The target was a DUF2267 domain-containing protein from Kitasatospora, possibly a single domain of a longer chain. Its binding site was a largely acidic surface of helices and loops, and the binder was an antibody Fv. The structures and binding effects described here were computed, not measured.

Target sequence: MGVNTVDYPAFLASVRTAGGYEDNQGADQAVRTVLGVLGERLGAGSAENLAAQLPEPAAEYAVPEDDQQAAGWGIEEFLTRLADLGDTTVDEAAIDASAVLGTVAESIDGGELNAVLSRLPTGYADYFGHPELA

Starting binder: VH: QVQLQQSDAELVKPGASVKISCKASGYTRTRYGFHWAKQKPEQGLEWIGYIDPKNDKQKYNEKFKGKATLTADKSSSTAYMQLNSLTSEDSAVYFCKRLFDPHWGQGTTLTVSS VL: DIQMTQSPASLSVSVGETVTITCRASENIRYDLAWYQQKQGKSPQLLVYAAFVLADGVPSRFSGSGSGTQYSLKINSLQSEDFGSYYCQHDNYKIRTFGGGTRLEIK

This is the structural model for those sequences.
């Protein structure tokens, strides 16, 4: 259960606009890919805290399937993994990351955003639309 | 206004090959490549494979390796599927689709007549 | 590969009735499921993606639900244009598996 101020169709509409997707299905797959890789990067505990503020199915996308420990990826490896998983280029993955993470930042409270960013190295904050929060 | 226009129906003899085309138009951002699916009469849909014209990346359903060959032309936004060594089991309607596009091509009927 | 088992294979129903079609995946697919409608001689058309999100232009009498390995498509107050075949699909970049289909016919 998320914060309940945004349902998933509204979340998707924001992502679709930000990323320039031609339809909501493409936006949905970008959400799945970005949140899936982010969840692995954050590890199960941090990912679950984030997911608690996201609407379904985004909440489930964000939680690793295993009790995964946090990874150590910088933003360049994050984008490479997104591109690999989504069968696309790093440039397209960067657009996906910006669209999805920017929308996540608008959808969660500031305390949770700060908690997420505190676990990530420099470079991720730009994709959340908050380069000042590192 | 997005469209996927497939080539016309084909009637061919066993053992021949055929090449089916799928031309995309009206897309403003061409993120993903082309997928192909097969549907025999009164049967369900089977995924054949995928080709991304931007990086020439291809993936095939194992069942169709050796049967189908996917190619694409970036400049014309056209994908092609060649089906080899045709038998009556290849008689079907073949659809193309861009990944996550809600619209499919109109289908190309292939009849392999012995 | 993930197998999708769809039921029933066919239904004979009247306009105005409510219909439920189910799809079972051989493993947890975490909402990565789409529903398509196909009229005879036509291409499939997307109805639902992400298990429960209606595609653009699809009437609200259609709804998707489910999680894990069990998913359903419901059609409330069936209209004459709703007759045709319905397919579920596990919908992701790497693996594409269709259910066997459900033929919805006029009683």
């Amino acid at each position: 259960m998320g914060v309940n101020t945004v349902d998933y169709p509204a979340f998707l509409a924001s992502v679709r606009t930000a990323g320039g997707y031609e339809d909501n299905q493409g936006a949905d797959q970008a959400v799945r890919t970005v949140l899936g890789v982010l969840g692995e990067r954050l590890g199960a505990g941090s990912a679950e805290n984030l997911a608690a503020q996201l609407p379904e199915p985004a909440a489930e996308y964000a939680v690793p399937e295993d009790d995964q420990q946090a990874a150590g990826w910088g933003i360049e490896e994050f984008l490479t993994r997104l591109a690999d998983l989504g069968d696309t280029t790093v440039d397209e993955a960067a657009i996906d990351a910006s669209a999805v993470l920017g929308t996540v930042a608008e959808s969660i409270d500031g305390g949770e955003l700060n908690a997420v960013l505190s676990r990530l190295p420099t470079g991720y904050a730009d994709y959340f639309g908050h380069p000042e929060l590192a | 206004q997005v469209q996927l226009q497939q080539s016309d129906a084909e009637l061919v003899k066993p053992g021949a090959s055929v090449k089916i085309s799928c031309k995309a138009s009206g897309y403003t951002r061409t993120r993903y490549g082309f997928h192909w699916a097969k549907q025999k009469p009164e049967q369900g849909l089977e995924w054949i494979g995928y080709i991304d014209p931007k990086n020439d990346k291809q993936k095939y359903n194992e069942k169709f390796k050796g049967k189908a060959t996917l190619t694409a032309d970036k400049s014309s936004s056209t994908a092609y599927m060649q089906l080899n060594s045709l038998t009556s089991e290849d008689s079907a309607v073949y659809f193309c689709k861009r990944l996550f596009d809600p619209h499919w091509g109109q289908g190309t009927t292939l009849t392999v007549s012995s | 590969d993930i197998q999708m088992t769809q039921s029933p294979a066919s239904l004979s129903v009247s306009v105005g009735e409510t219909v439920t079609i189910t799809c079972r995946a051989s493993e947890n697919i975490r909402y990565d499921l789409a529903w398509y409608q196909q009229k005879q001689g036509k291409s499939p058309q997307l109805l639902v993606y992400a298990a429960f999100v209606l595609a653009d232009g699809v009437p609200s009498r259609f709804s998707g639900s489910g999680s894990g390995t069990q998913y359903s498509l419901k059609i409330n107050s069936l209209q004459s244009e709703d007759f045709g075949s319905y397919y579920c699909q596990h919908d992701n970049y790497k693996i594409r598996t269709f259910g066997g289909g459900t033929r919805l016919e006029i009683k």

Heavy- and light-chain residues carry the prefixes H: and L:, while target residues have none. Numbering runs sequentially along each chain, not by an antibody scheme.

At the start, CDR-H1 arginines paired with Glu92 and Asp96, and CDR-H3 lay against Asp23 and Gln29. The light chain reached Arg32 and the stretch from Glu56 to Glu65. This design was the first baseline, the running best against which each variant was compared.

The variant with H:Y32F and L:F52W was predicted to bind more weakly. H:Phe32 in CDR-H1 met Tyr21, where the tyrosine had made no lasting contact. In CDR-L2, L:Phe52 had covered Glu56 and Pro57, but tryptophan kept only Pro57, suggesting a poorer fit for the larger ring.

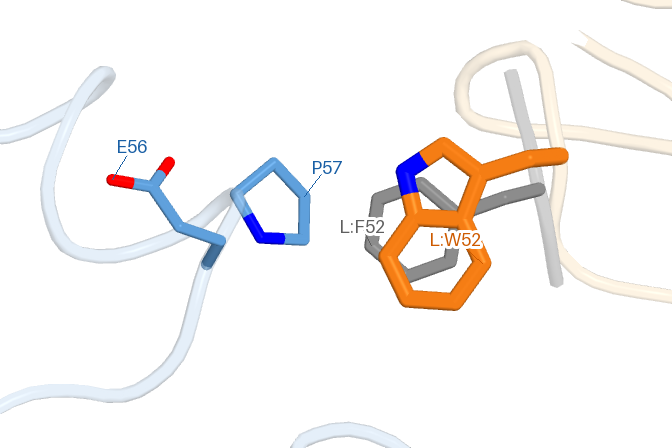
L:F52W near Glu56 and Pro57, with the old side chain gray, the new one orange and target residues blue. In every panel, a dashed line is a polar contact in that particular model; only those that persist from model to model count as bonds in the text.

Pairing H:T28S with H:Y32F raised predicted affinity. H:Thr28 had hydrogen-bonded to Glu22 through its backbone, and serine also bonded to that residue. H:Phe32 now rested on Thr88, while H:Thr30 gained a backbone hydrogen bond there. CDR-H1 seemed better seated, though neither mutation was tested alone. Both entered the baseline.

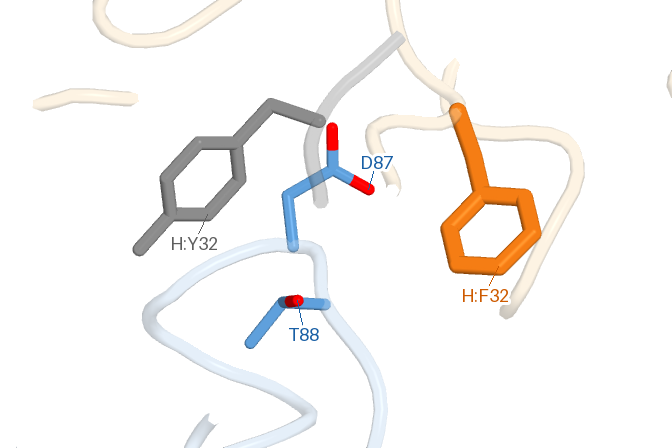
H:Y32F beside Asp87 and Thr88, with the old binder overlaid on the new pose.

With H:G33L, L:Y31H and L:D91S, the modelled interface deteriorated sharply. In CDR-L1, L:Tyr31 had spanned Glu56, Pro57 and Glu60, whereas histidine held only Glu60. L:Ser91 traded a glancing contact with Arg32 for one with Gln29. Leucine pressed against Asp87, which glycine had only brushed, and its bulk may have contributed to a shift in the pose.

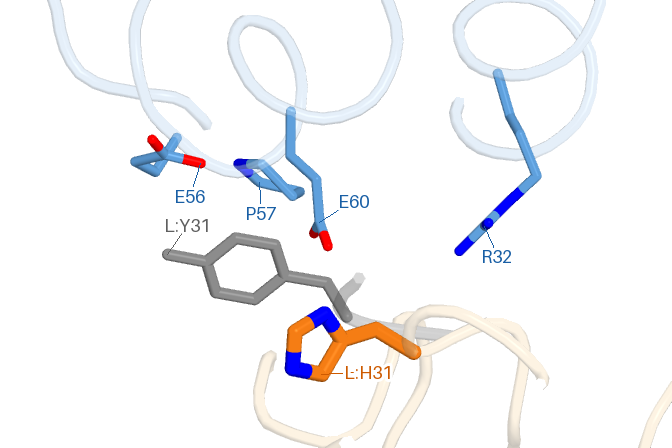
L:Y31H with Arg32, Glu56, Pro57 and Glu60.

H:R31M and H:D101E together ranked far lower. H:Arg31 had donated a hydrogen bond to the Gly86 backbone, which methionine's side chain cannot do. In CDR-H3, the longer H:Glu101 brought its negative charge near Glu22 and Asp23, probably adding repulsion.

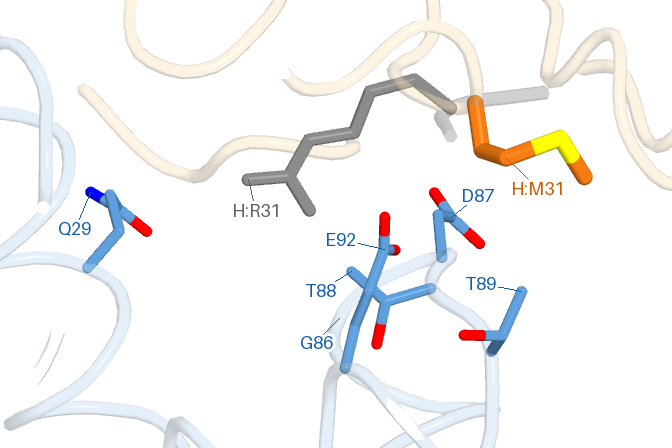
H:R31M amid Gly86, Asp87, Thr88, Thr89 and Glu92.

Predicted affinity was much lower for H:R29Y, H:D52H and L:Y31F. Tyrosine lost the salt bridges from H:Arg29 to Glu92 and Asp96, L:Phe31 lost Glu56, and the pose moved. In CDR-H2, H:His52 removed a negative charge near Asp87 and bonded to Thr88, apparently too little compensation.

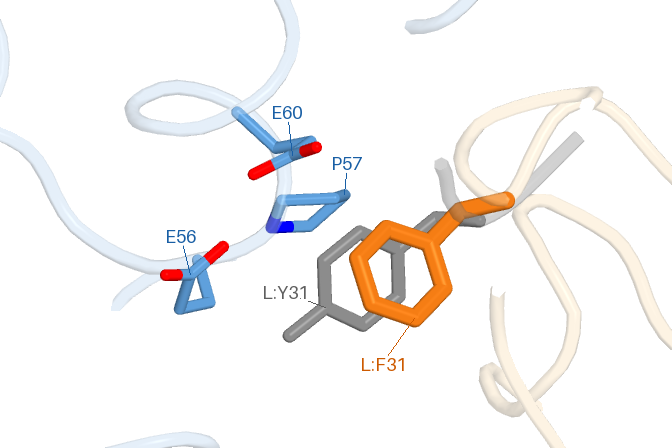
L:Y31F against Glu56, Pro57 and Glu60.

Combining H:R31K with L:F52M was predicted to diminish binding greatly. Lysine kept the charge but lost the Gly86 bond and found no stable partner, hinting that arginine's broad guanidinium group mattered. L:Met52, like tryptophan earlier, retained Pro57 without Glu56.

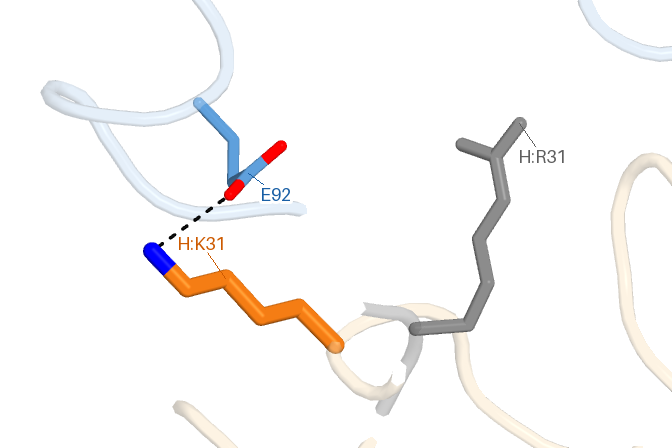
H:R31K near Glu92, with the old binder overlaid on the new pose.

The variant carrying H:R31T, H:D52H and L:Y93V ranked much lower. H:Thr31 bonded to Glu92 instead of Gly86, and H:His52 again bonded to Thr88. In CDR-L3, valine met Gly86 where tyrosine had lain on Leu85. The new bonds apparently did not offset the losses, which included the H:Thr30 bond to Thr88.

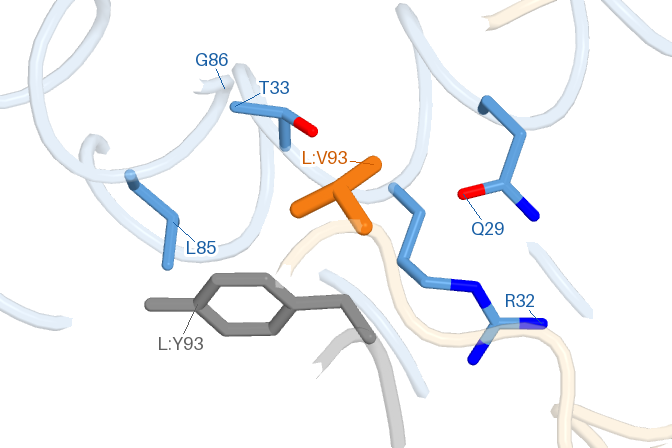
L:Y93V with Gln29, Arg32, Thr33, Leu85 and Gly86.

H:R29F with L:R30K ranked far lower, and the complex could not be modelled reliably, so its contacts were unknown. The mutations removed two well-connected arginines: H:Arg29 had paired with Glu92 and Asp96, while L:Arg30 had paired with Glu60 and bonded to the backbones of Glu60 and Val63.

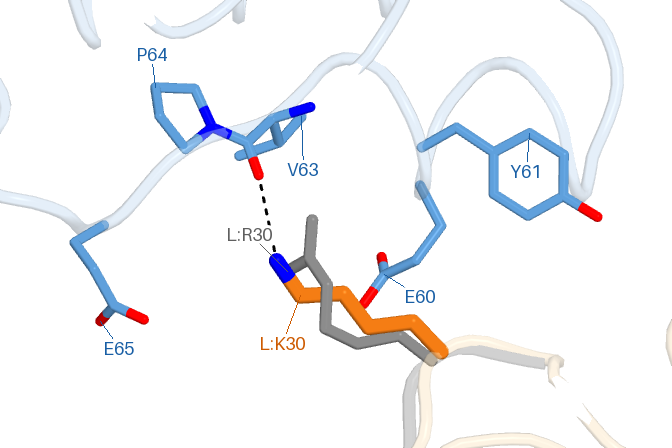
L:R30K near Glu60, Tyr61, Val63, Pro64 and Glu65.

For H:R29H and H:K54Y, predicted affinity fell steeply. Histidine, shorter than arginine and usually neutral, lay against Glu22 and gave up both salt bridges. Tyrosine lost the bond from H:Lys54 to the Thr88 backbone. Shedding two positive charges probably suited this acidic surface poorly.

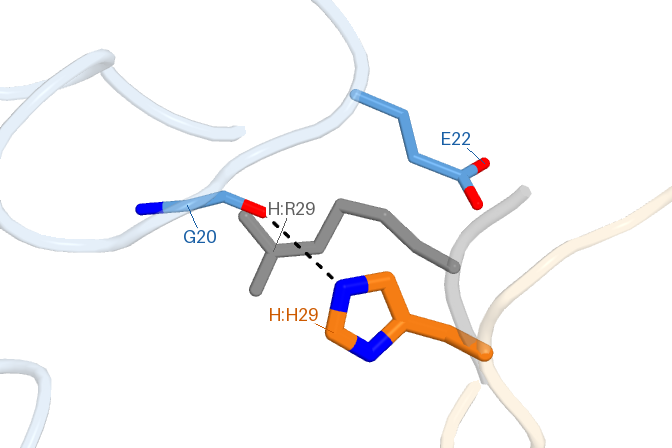
H:R29H beside Gly20 and Glu22, with the old binder overlaid on the new pose.

The pair L:R30K and L:Y31N was predicted to bind far more weakly. Lysine kept the Val63 bond and gained a backbone bond to Arg32, but lost Glu60 and Glu65. Asparagine merely skimmed Pro57 and Glu60, which the tyrosine ring had covered. Charge and polarity alone seemed insufficient for CDR-L1.

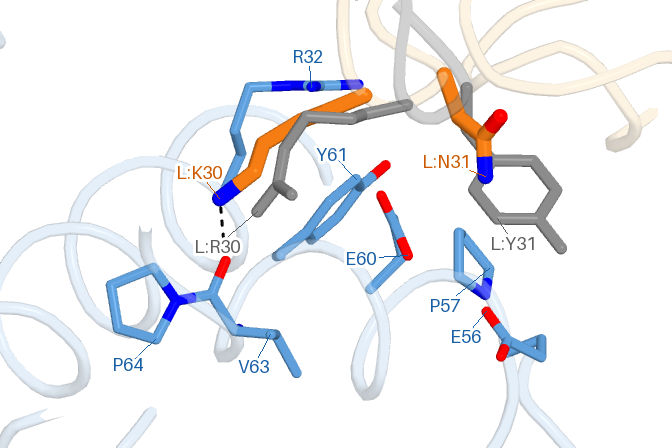
L:R30K and L:Y31N with Arg32, Glu56, Pro57, Glu60 and Val63.

The modelled interface deteriorated markedly with H:F32K and H:F100S. H:Phe32 had rested on Thr88, and H:Phe100 on Gln29 and Gly86. Both replacements only grazed the target, suggesting that even this polar site needed broad rings for close packing.

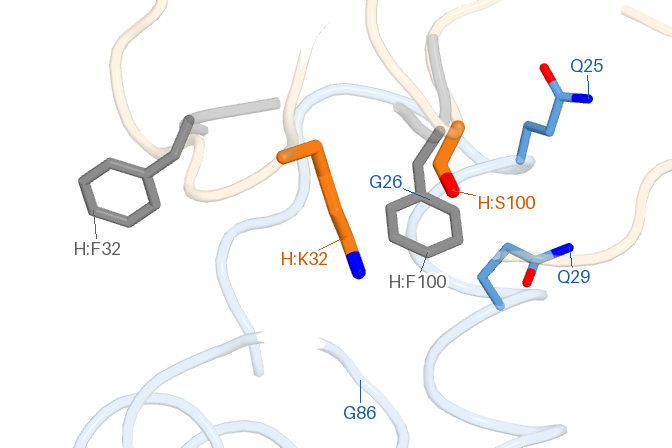
H:F100S and H:F32K near Gln25, Gly26, Gln29 and Gly86, with the old binder overlaid on the new pose.

Together, H:K57D, L:D32V and L:F52Y were predicted to boost binding. L:Tyr52 kept Pro57 and added a hydrogen bond to the Glu56 backbone, a plausible benefit of its hydroxyl. L:Val32 stayed against Arg32 but gave up aspartate's salt bridge. Neither residue at H:57 held a consistent contact, although nearby H:Tyr50 now bonded to Asp87. Credit could not be divided among the three mutations, and all joined the baseline.

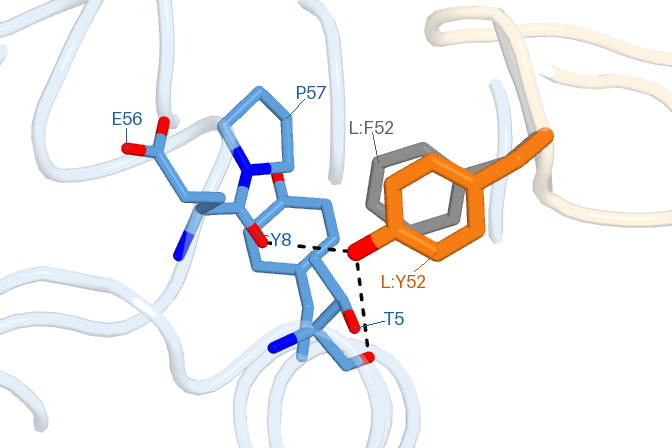
L:F52Y with Thr5, Tyr8, Glu56 and Pro57.

Adding L:A50F and L:N92Y gave a variant that ranked far lower. Phenylalanine reached Tyr8 and Pro57 from a spot where alanine had made only faint contacts, while L:Tyr92 lost asparagine's light touch on Arg32. Heavy-chain bonds to Asp87 and Thr88 disappeared, perhaps because the added bulk disturbed the fit.

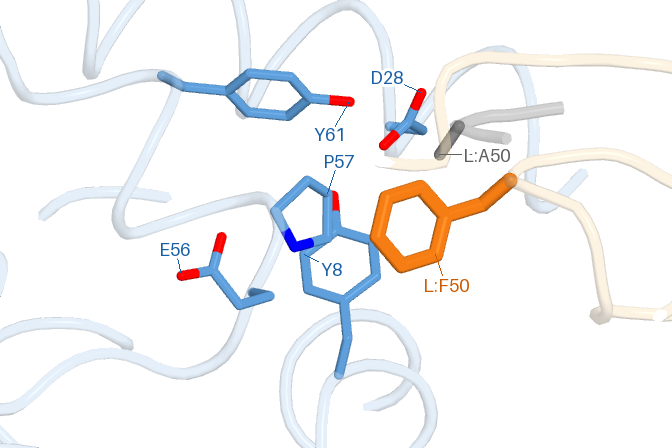
L:A50F among Tyr8, Asp28, Glu56, Pro57 and Tyr61.

Predicted affinity was lower with H:R29S, H:F100Q and L:Y93L. Serine lost the arginine's salt bridges and its contacts with Gly19 and Ile95, though H:Arg31 now paired with Glu92, possibly softening the loss. Glutamine met Gly26 instead of Gln29 and Gly86. Leucine kept Leu85 but could not make the hydrogen bonds from L:Tyr93 to Thr33.

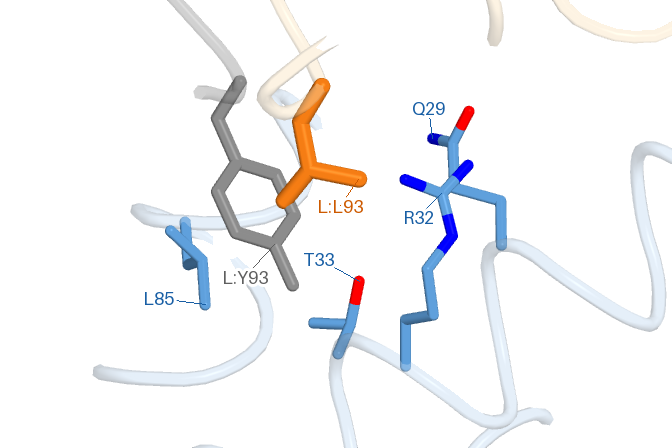
L:Y93L beside Gln29, Arg32, Thr33 and Leu85.

The combination of H:R29Y, H:K54T and H:D101T was predicted to bind much more weakly. H:Tyr29 again found no partner, and H:Thr54 lost the lysine's Asp84 salt bridge and Thr88 bond. H:Thr101 remained peripheral, so removing its predecessor's negative charge probably offered little in return.

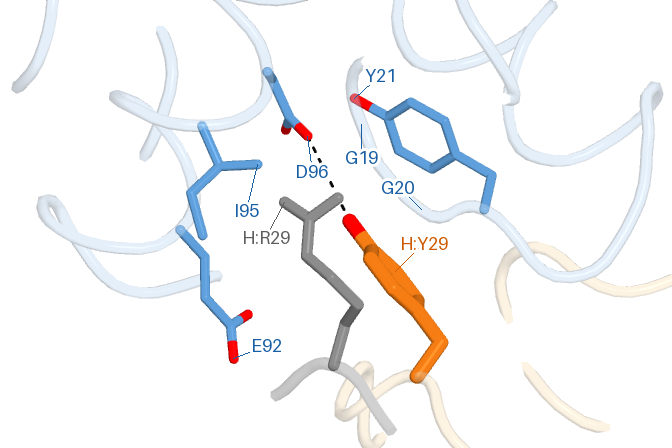
H:R29Y near Gly19, Tyr21, Glu92, Ile95 and Asp96.

H:T30L with H:K54R left predicted affinity essentially unchanged. Leucine preserved both the Glu92 contact and the bond to Thr88, which came from the binder's backbone. Arginine also held Thr88 and switched the salt bridge from Asp84 to Asp87. The baseline was retained.

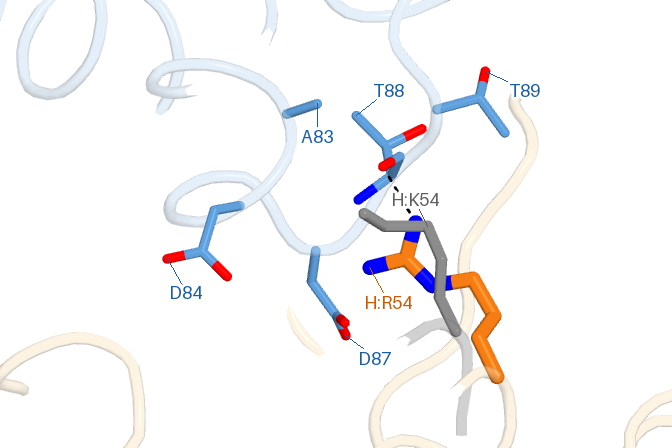
H:K54R with Asp84, Asp87, Thr88 and Thr89.

The best design therefore carried H:T28S, H:Y32F, H:K57D, L:D32V and L:F52Y. It ranked far higher than the start, and its interface was predicted with confidence.

Final binder: VH: QVQLQQSDAELVKPGASVKISCKASGYSRTRFGFHWAKQKPEQGLEWIGYIDPKNDDQKYNEKFKGKATLTADKSSSTAYMQLNSLTSEDSAVYFCKRLFDPHWGQGTTLTVSS VL: DIQMTQSPASLSVSVGETVTITCRASENIRYVLAWYQQKQGKSPQLLVYAAYVLADGVPSRFSGSGSGTQYSLKINSLQSEDFGSYYCQHDNYKIRTFGGGTRLEIK

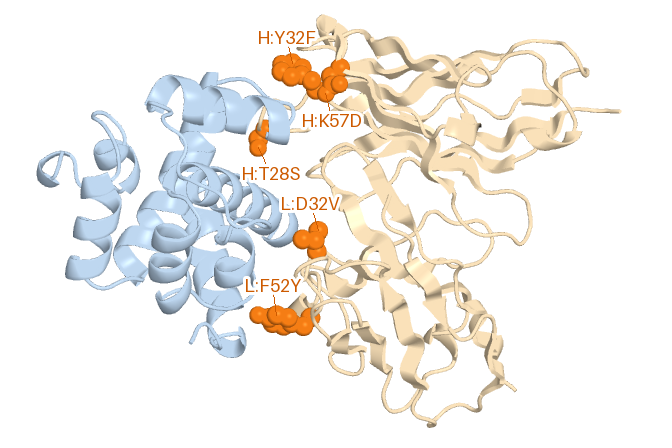
The final complex, with the target pale blue, the binder pale orange and mutated side chains as orange spheres.

Because mutations always came in groups, the lessons for single positions were inferences. The predictions favored positive side chains facing the target's acids: arginine at H:29 and H:31 for Glu92 and Asp96, arginine at L:30 for Glu60 and Glu65, and lysine or arginine at H:54 for Asp84 or Asp87. They favored phenylalanine at H:32 against Thr88 and at H:100 against Gln29 and Gly86. Tyrosine was preferred at L:31 and L:52 around Glu56 and Pro57, and at L:93 by Thr33 and Leu85.

They disfavored replacing those three arginines, even with lysine where it was tried, and trading those rings for smaller or flexible side chains. Extra bulk at H:33, L:50 or L:92, and a longer acid at H:101 near Glu22 and Asp23, also appeared only in variants predicted to bind far more weakly.